# Substitutions in a minibinder against an Actinomycetes response regulator

The target was a DNA-binding response regulator from Actinomycetes, possibly a single domain of the protein.

Target sequence: MRVLVVGGGAESVAPLIRRLRAHGYDTVHVDTGARALAAYRGTDLVLLDLQLPDIGGLEVCRGIRSTDDVPVIAFAAPDAEHTRVLALRAGADDCMDKPYRLPELMARIDAVMRRSRPCPKDEFPTVSYGPLRIDVISREVRLHGRPIALTRKEFDLLYRLALHRGEVVSRQRLMAEIWGDPLNHPAGRQATRTIDTHVSKLRGKLGVNSWIETVRGVGFRLGHD

Starting binder sequence: SRRARRQLRFVKNLLETLKRAFRYGYDEDDVDFILEFAADVDEEAGREARRIYEAARRSGDPEEFKRELDRLIERFERRLAQ

Structure prediction before any mutation:
């Protein structure tokens, strides 16, 4: 398991690197966004300080997501709480405010890595809904037999809606099931914006807006083409 | 006070994020989020930032947007320096 640590000075990240290595992670530290964009390929996790000296951490997150689905945990600087929401909307798996506590960060790493694994054996490996086929083990989606390339968050969103077919799933429930415990993530308006962004992206990839129905004041449900 | 200085710093950071959002082509929902967040923190900053953004959208003049936003950022930087 290889972790890319982006940002901070070598001295300030040394305790984190020691803790990661003690937990069996092979770690690489870079201090700029440009070096992060050159180094993220082939890593299993990116720990990303959003405050970087050359390019913004949000631009790094967007750059990684344009080509890769590697798990990203972002760290928001003090007095820049808005970047936490923007990072989650850009596809980060989790975001913490600085300063953070190492035991809490290690727990969030474990949670993110667990969510990145194949579905547990007690879930159905394939879900079919009309022309839509969702394979949970391979994380492949086909619509009318054609493969649809989704990010991990987009896949999880579609899968959760398909598991609740016929039901309307609230934004808060989707946030909790896909990004984890609400105590670790924004609630209310910020959760709404994060879910709505991913719904919009998913609708675009499915080709028609009617595949995901908005039920005003309640949430979303899987629809039809 | 410390709380007031923190709020000014937060406003400055929001405006810097808006400048980056324009430069790197963030989608309209992200821009709207930044503008709403700015207004929640400081009504004047939010109002002025939205006015500057909407004017730039209508004119299509990215250099005017940058200049006006830089002037607004400088106002908050000067307040932080005190």
């Amino acid at each position: 398991m290889r972790v890319l640590v982006v940002g901070g000075g070598a001295e300030s990240v040394a305790p984190l690197i020691r803790r990661l290595r003690a937990h069996g992670y092979d770690t690489v530290h870079v201090d700029t966004g440009a070096r992060a964009l050159a180094a993220y390929r082939g890593t299993d996790l990116v720990l990303l300080d959003l405050q970087l000296p050359d390019i913004g951490g949000l631009e790094v997150c967007r750059g990684i997501r344009s080509t890769d689905d590697v798990p990203v945990i972002a760290f928001a600087a003090p007095d820049a709480e808005h970047t936490r929401v923007l990072a989650l909307r850009a596809g980060a798996d989790d975001c913490m405010d600085k300063p953070y506590r190492l035991p809490e960060l290690m727990a969030r790493i474990d949670a993110v890595m667990r969510r990145s694994r194949p579905c547990p054996k007690d879930e159905f490996p394939t879900v079919s809904y009309g022309p839509l086929r969702i394979d949970v083990i391979s994380r492949e989606v086909r619509l009318h037999g054609r493969p649809i390339a989704l990010t991990r968050k987009e896949f999880d969103l579609l899968y959760r809606l398909a598991l609740h077919r016929g039901e309307v799933v609230s934004r808060q429930r989707l946030m909790a099931e896909i990004w984890g415990d609400p105590l670790n993530h924004p609630a209310g308006r910020q959760a709404t914006r994060t879910i709505d962004t991913h719904v919009s992206k998913l609708r675009g990839k499915l080709g028609v807006n009617s595949w995901i129905e908005t039920v005003r004041g309640v949430g979303f449900r899987l629809g039809h083409d | 006070s410390r709380r007031a200085r923190r709020q000014l710093r937060f406003v400055k950071n929001l405006l810097e994020t808006l400048k980056r959002a324009f430069r790197y082509g963030y989608d309209e929902d992200d821009v709207d989020f930044i503008l709403e967040f700015a207004a929640d923190v400081d009504e004047e900053a939010g109002r002025e930032a939205r006015r500057i953004y909407e004017a730039a959208r209508r004119s299509g003049d990215p250099e005017e947007f940058k200049r006006e936003l830089d002037r607004l950022i400088e106002r908050f930087e000067r307040r932080l320096a005190q």

All structures and outcomes below were predicted computationally, and none has been tested by experiment.

## Binder helix 2

The first mutant changed binder Phe33 to Ile, and the modelled interface improved greatly. The phenylalanine had lain against target His82, Val85, Leu86, Gln190 and Arg193. Isoleucine kept Val85, Leu86 and Arg193, gave up His82 and Gln190, and reached Arg89, while binder Phe37 gained contact with target Val85. Elsewhere, binder Phe10, Tyr26 and Asp32 lost their contacts with target Glu81, Leu58 and Arg193, respectively. The compact, branched side chain probably fitted this partly hydrophobic surface better and left room for Phe37. Ile33 was carried forward.

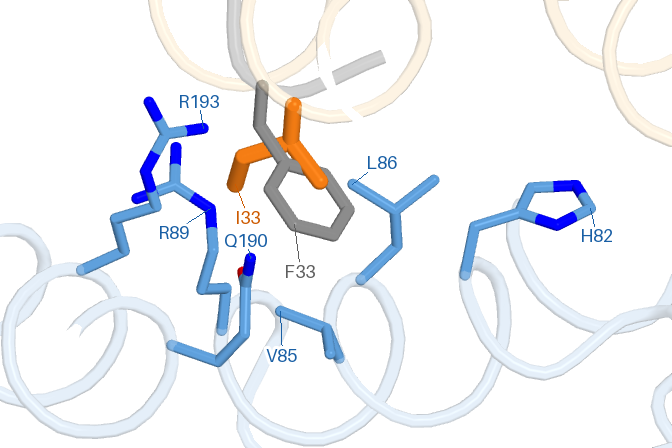
Binder Phe33 to Ile near target His82, Val85, Leu86, Arg89, Gln190 and Arg193, with the old side chain in gray, the new one in orange and target residues in blue. Each close-up shows one of several predicted models, with close polar atoms joined by dashes; the text counts only contacts that most of the models share.

With binder Phe37 to Met, one helical turn along, the modelled interface deteriorated sharply. The ring had touched target His82 and Val85, whereas methionine touched only His82. A flexible chain, although hydrophobic, apparently could not replace the broad, rigid aromatic face. Phe37 was retained.

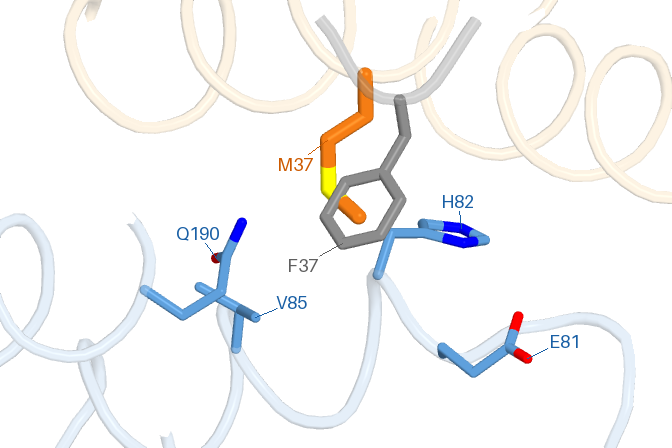
Binder Phe37 to Met beside target Glu81, His82, Val85 and Gln190.

Binder Ile33 to Ser also caused a large deterioration. Serine formed a hydrogen bond to target Gln190 but gave up the packing against Val85, Leu86, Arg89 and Arg193. Together with the first mutant, this suggested that the site needed nonpolar bulk of moderate size, for which a small polar group was a poor exchange. Ile33 stayed.

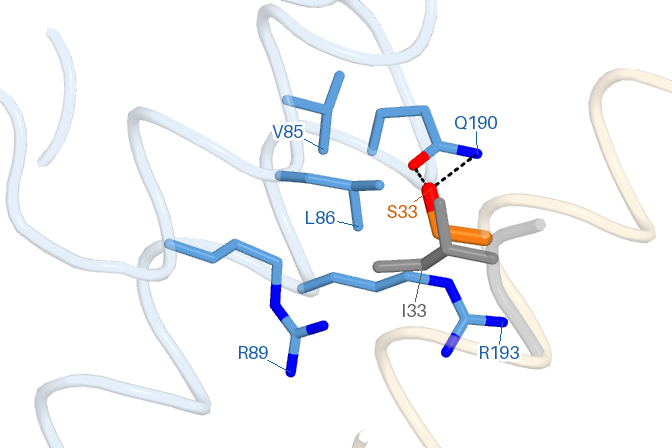
Binder Ile33 to Ser among target Val85, Leu86, Arg89, Gln190 and Arg193.

## Helix 1 and the start of helix 2

The next mutant carried binder Tyr24 to His, in helix 1, and its modelled interface deteriorated relative to the best design so far. Both rings rested against target Glu59, so the contacts did not explain the difference. The substitution was dropped.

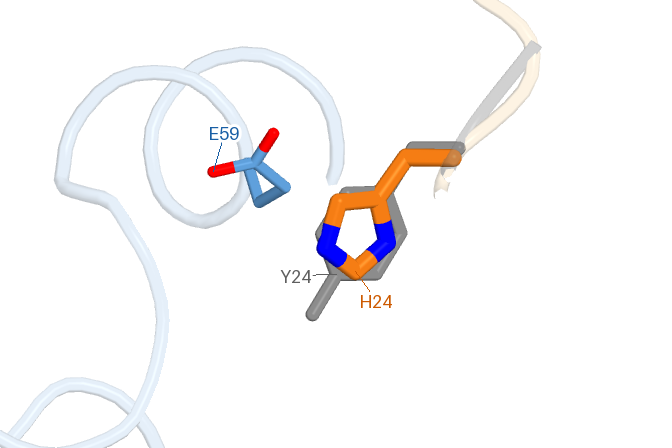
Binder Tyr24 to His beside target Glu59, with the old binder superimposed on the new pose.

Near the start of the same helix, binder Arg6 to Tyr left the modelled interface essentially unchanged. The arginine's salt bridge to Asp79, in a target loop, gave way to ring packing against that residue, and binder Asn13 gained a hydrogen bond to it. The new contacts may have offset the lost charge pair. Arg6 was kept.

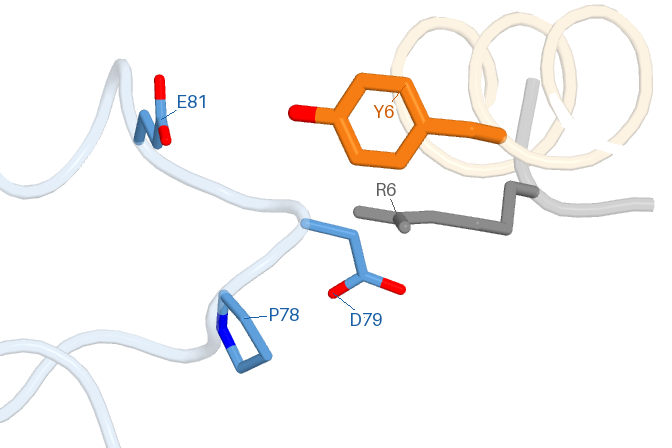
Binder Arg6 to Tyr near target Pro78, Asp79 and Glu81.

A marked deterioration followed binder Asp30 to Asn, in helix 2. The aspartate had formed salt bridges with target Arg62 and Arg89 while touching Leu86. Asparagine kept the Leu86 contact and hydrogen-bonded to Arg89, but made no salt bridge. Binder Asp27 also lost its bridge to target Arg89, and binder Glu36 its bridge to target Arg189. Because Asp and Asn are almost identical in shape, the negative charge between the target arginines was probably what mattered. Asp30 was retained.

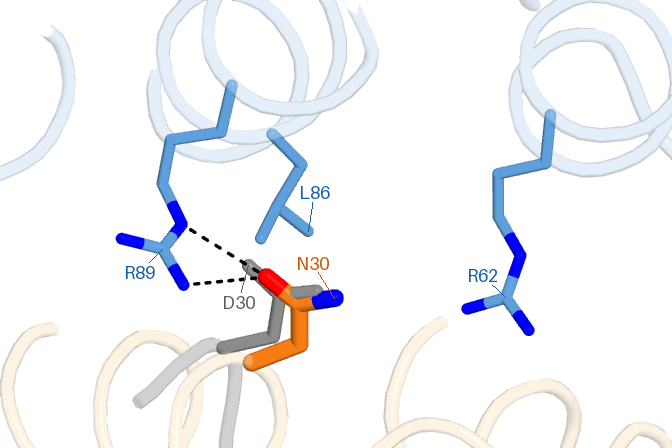
Binder Asp30 to Asn beside target Arg62, Leu86 and Arg89.

Back in helix 1, binder Arg20 to Leu made little difference to the modelled interface. The salt bridge to target Glu59 disappeared and leucine found no lasting partner, while binder Tyr26 regained contact with target Leu58. The bridge therefore seemed dispensable, but the mutant offered no advantage and was not adopted.

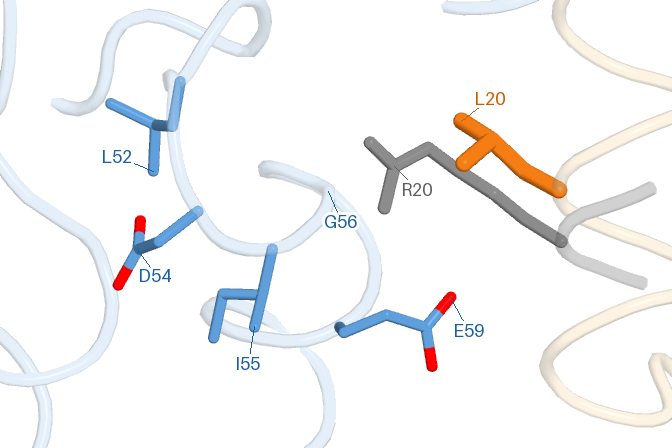
Binder Arg20 to Leu near target Leu52, Asp54, Ile55, Gly56 and Glu59.

When the same position was changed from Arg20 to His, the modelled interface deteriorated severely. The model could not place this binder reliably, so no new contacts could be assigned. Loss of the bridge to target Glu59 was unlikely to be the whole cause, since the leucine mutant had tolerated it. Arg20 remained.

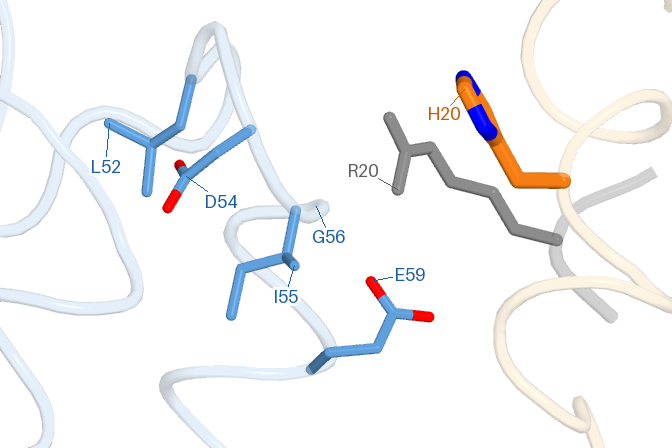
Binder Arg20 to His with target Leu52, Asp54, Ile55, Gly56 and Glu59.

Binder Asp29 to Gln, in helix 2, had no appreciable effect. The aspartate had only grazed target Arg89 and Arg193, and the longer glutamine made a hydrogen bond to Arg89. Unlike its neighbour Asp30, this marginally engaged residue apparently did not need its charge. The substitution was not kept.

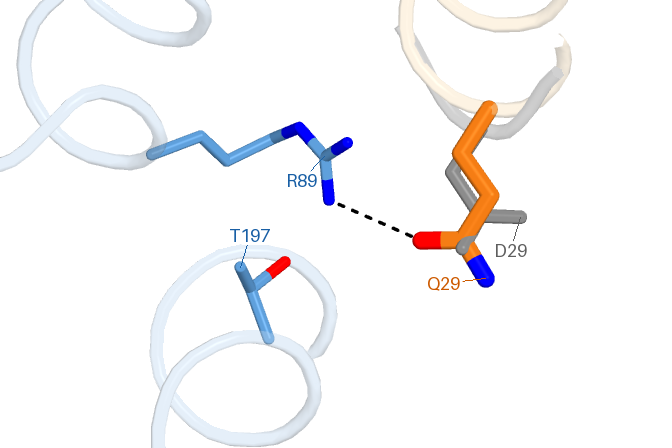
Binder Asp29 to Gln near target Arg89 and Thr197.

The modelled interface also held steady with binder Tyr24 to Leu. Leucine lay against target Glu59 as tyrosine had, suggesting that neither the ring nor its hydroxyl was required. The smaller, more polar ring of histidine may have offered less nonpolar surface than either residue. Tyr24 stayed in the design.

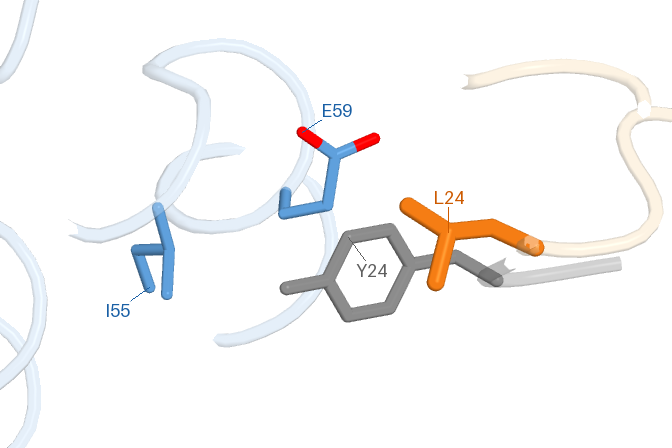
Binder Tyr24 to Leu beside target Ile55 and Glu59.

Changing binder Phe10 to Arg, in helix 1, improved the modelled interface. Phenylalanine had leaned on target Asp79 and Ala80. Arginine kept the Asp79 contact and added a salt bridge to Glu81. Binder Arg6 also gained a bridge to target Glu81, and binder Asn13 took up contact with target Ala80. A long, positively charged side chain plausibly suited this acidic stretch better than a neutral ring. Arg10 was carried forward alongside Ile33 in the best design so far.

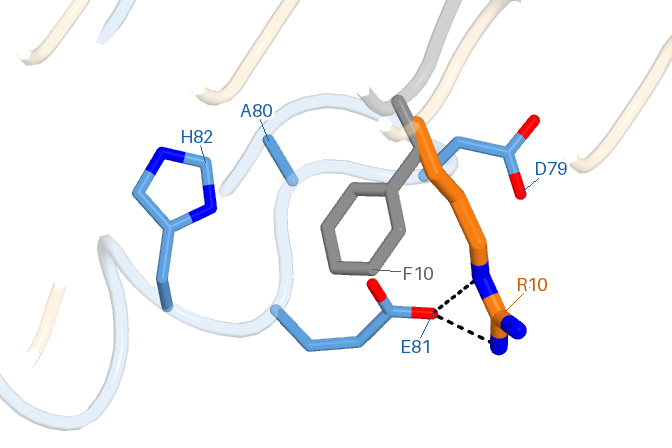
Binder Phe10 to Arg beside target Asp79, Ala80, Glu81 and His82.

## The connecting loop and other positions

In the loop between binder helices 1 and 2, Tyr26 to Trp made the modelled interface deteriorate. Tryptophan preserved the hydrogen bond to target Glu59 and the packing against Glu59 and Arg62, and it also reached Leu58. However, the adjacent binder Asp27 lost its salt bridge to target Arg89. The larger ring may have shifted the loop at a cost that its extra contact did not repay. Tyr26 was retained.

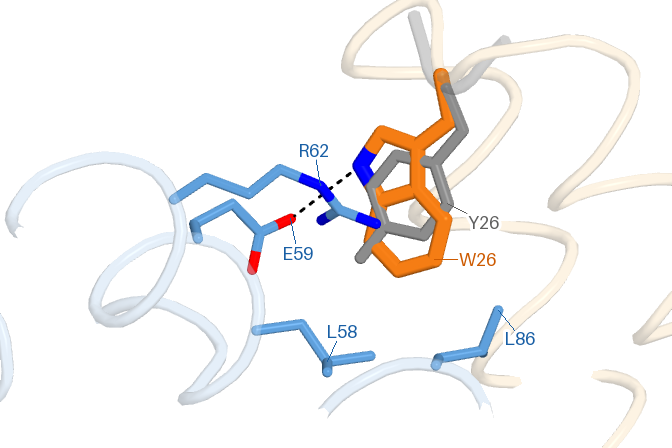
Binder Tyr26 to Trp among target Leu58, Glu59, Arg62 and Leu86.

Binder Glu68 to Gln, in helix 4, was neutral for the modelled interface. Neither residue made a persistent contact with the target, which probably explained why removing this charge mattered so little. Glu68 was left in place.

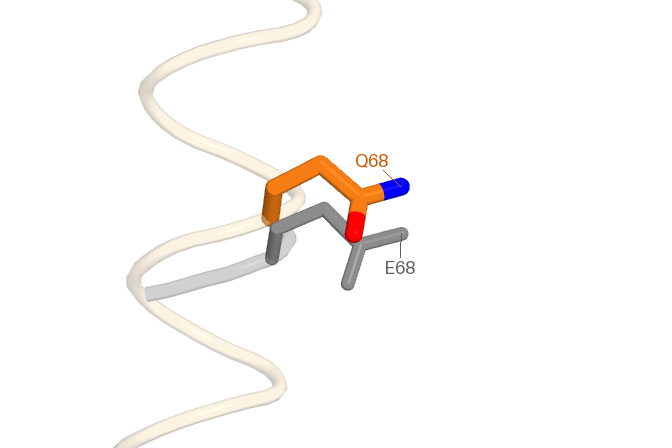
Binder Glu68 to Gln, with no target residue near enough to be drawn.

Shortening binder Glu36 to Asp, in helix 2, left the modelled interface much as it was. Glutamate had formed salt bridges with target Arg189 and Arg193, whereas aspartate reached only Arg193. The shorter acid appeared sufficient, but it was not adopted.

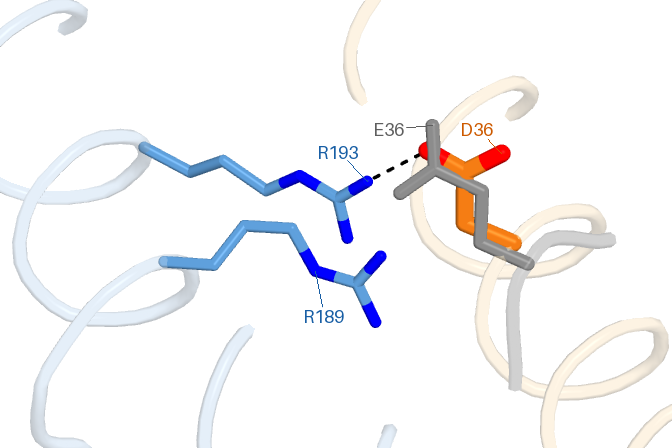
Binder Glu36 to Asp beside target Arg189 and Arg193.

With binder Tyr26 to Phe, the modelled interface deteriorated. Removing the hydroxyl eliminated both the hydrogen bond and the packing with target Glu59, leaving the ring against Arg62 alone. Read alongside the tryptophan mutant, this suggested that the position needed a hydrogen-bond donor on a ring of tyrosine's size. Tyr26 was kept.

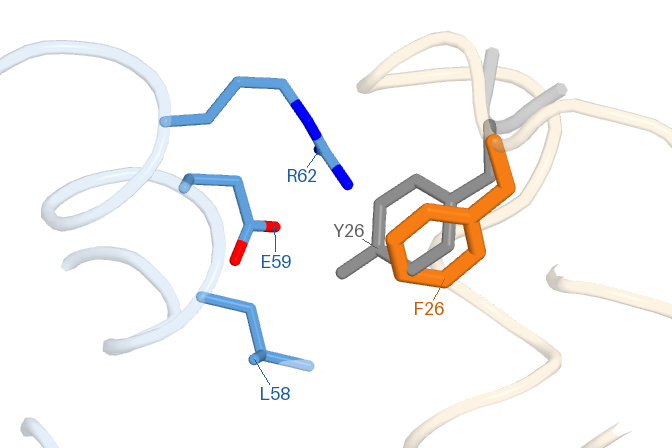
Binder Tyr26 to Phe beside target Leu58, Glu59 and Arg62.

## The complete interface

The best design overall combined Phe33 to Ile with Phe10 to Arg. Its modelled interface was greatly improved over the starting one and was predicted with confidence.

Final binder sequence: SRRARRQLRRVKNLLETLKRAFRYGYDEDDVDIILEFAADVDEEAGREARRIYEAARRSGDPEEFKRELDRLIERFERRLAQ

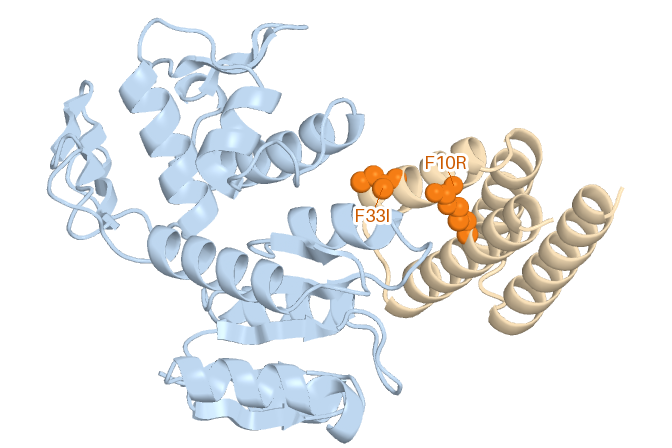
The final complex, with the target in pale blue, the binder in pale orange and the side chains that differ from the start as orange spheres.

The predictions favored a hydrophobic centre against target His82, Val85 and Leu86, with a branched aliphatic residue at binder position 33 and an aromatic ring at 37. Binder Leu14, Thr17 and Ile34 also touched this patch but were not varied.

Around that centre, the model preferred complementary charges. Binder Asp30 paired with target Arg62 and Arg89, while binder Asp27, Glu36 and Asp40 met target Arg89, Arg189 and Arg193. Arginine at binder position 10, alongside Arg6 and Arg9, faced the acidic target Asp79 and Glu81. Target Glu59 was best served by tyrosine at binder position 26, with tyrosine or leucine at 24. Binder positions 6, 29, 36 and 68 tolerated the substitutions tried, as did position 20 with leucine.

The predictions argued against removing the charge of binder Asp30, placing serine or phenylalanine at 33, using methionine at 37, introducing histidine at 20 or 24, and either enlarging Tyr26 or removing its hydroxyl.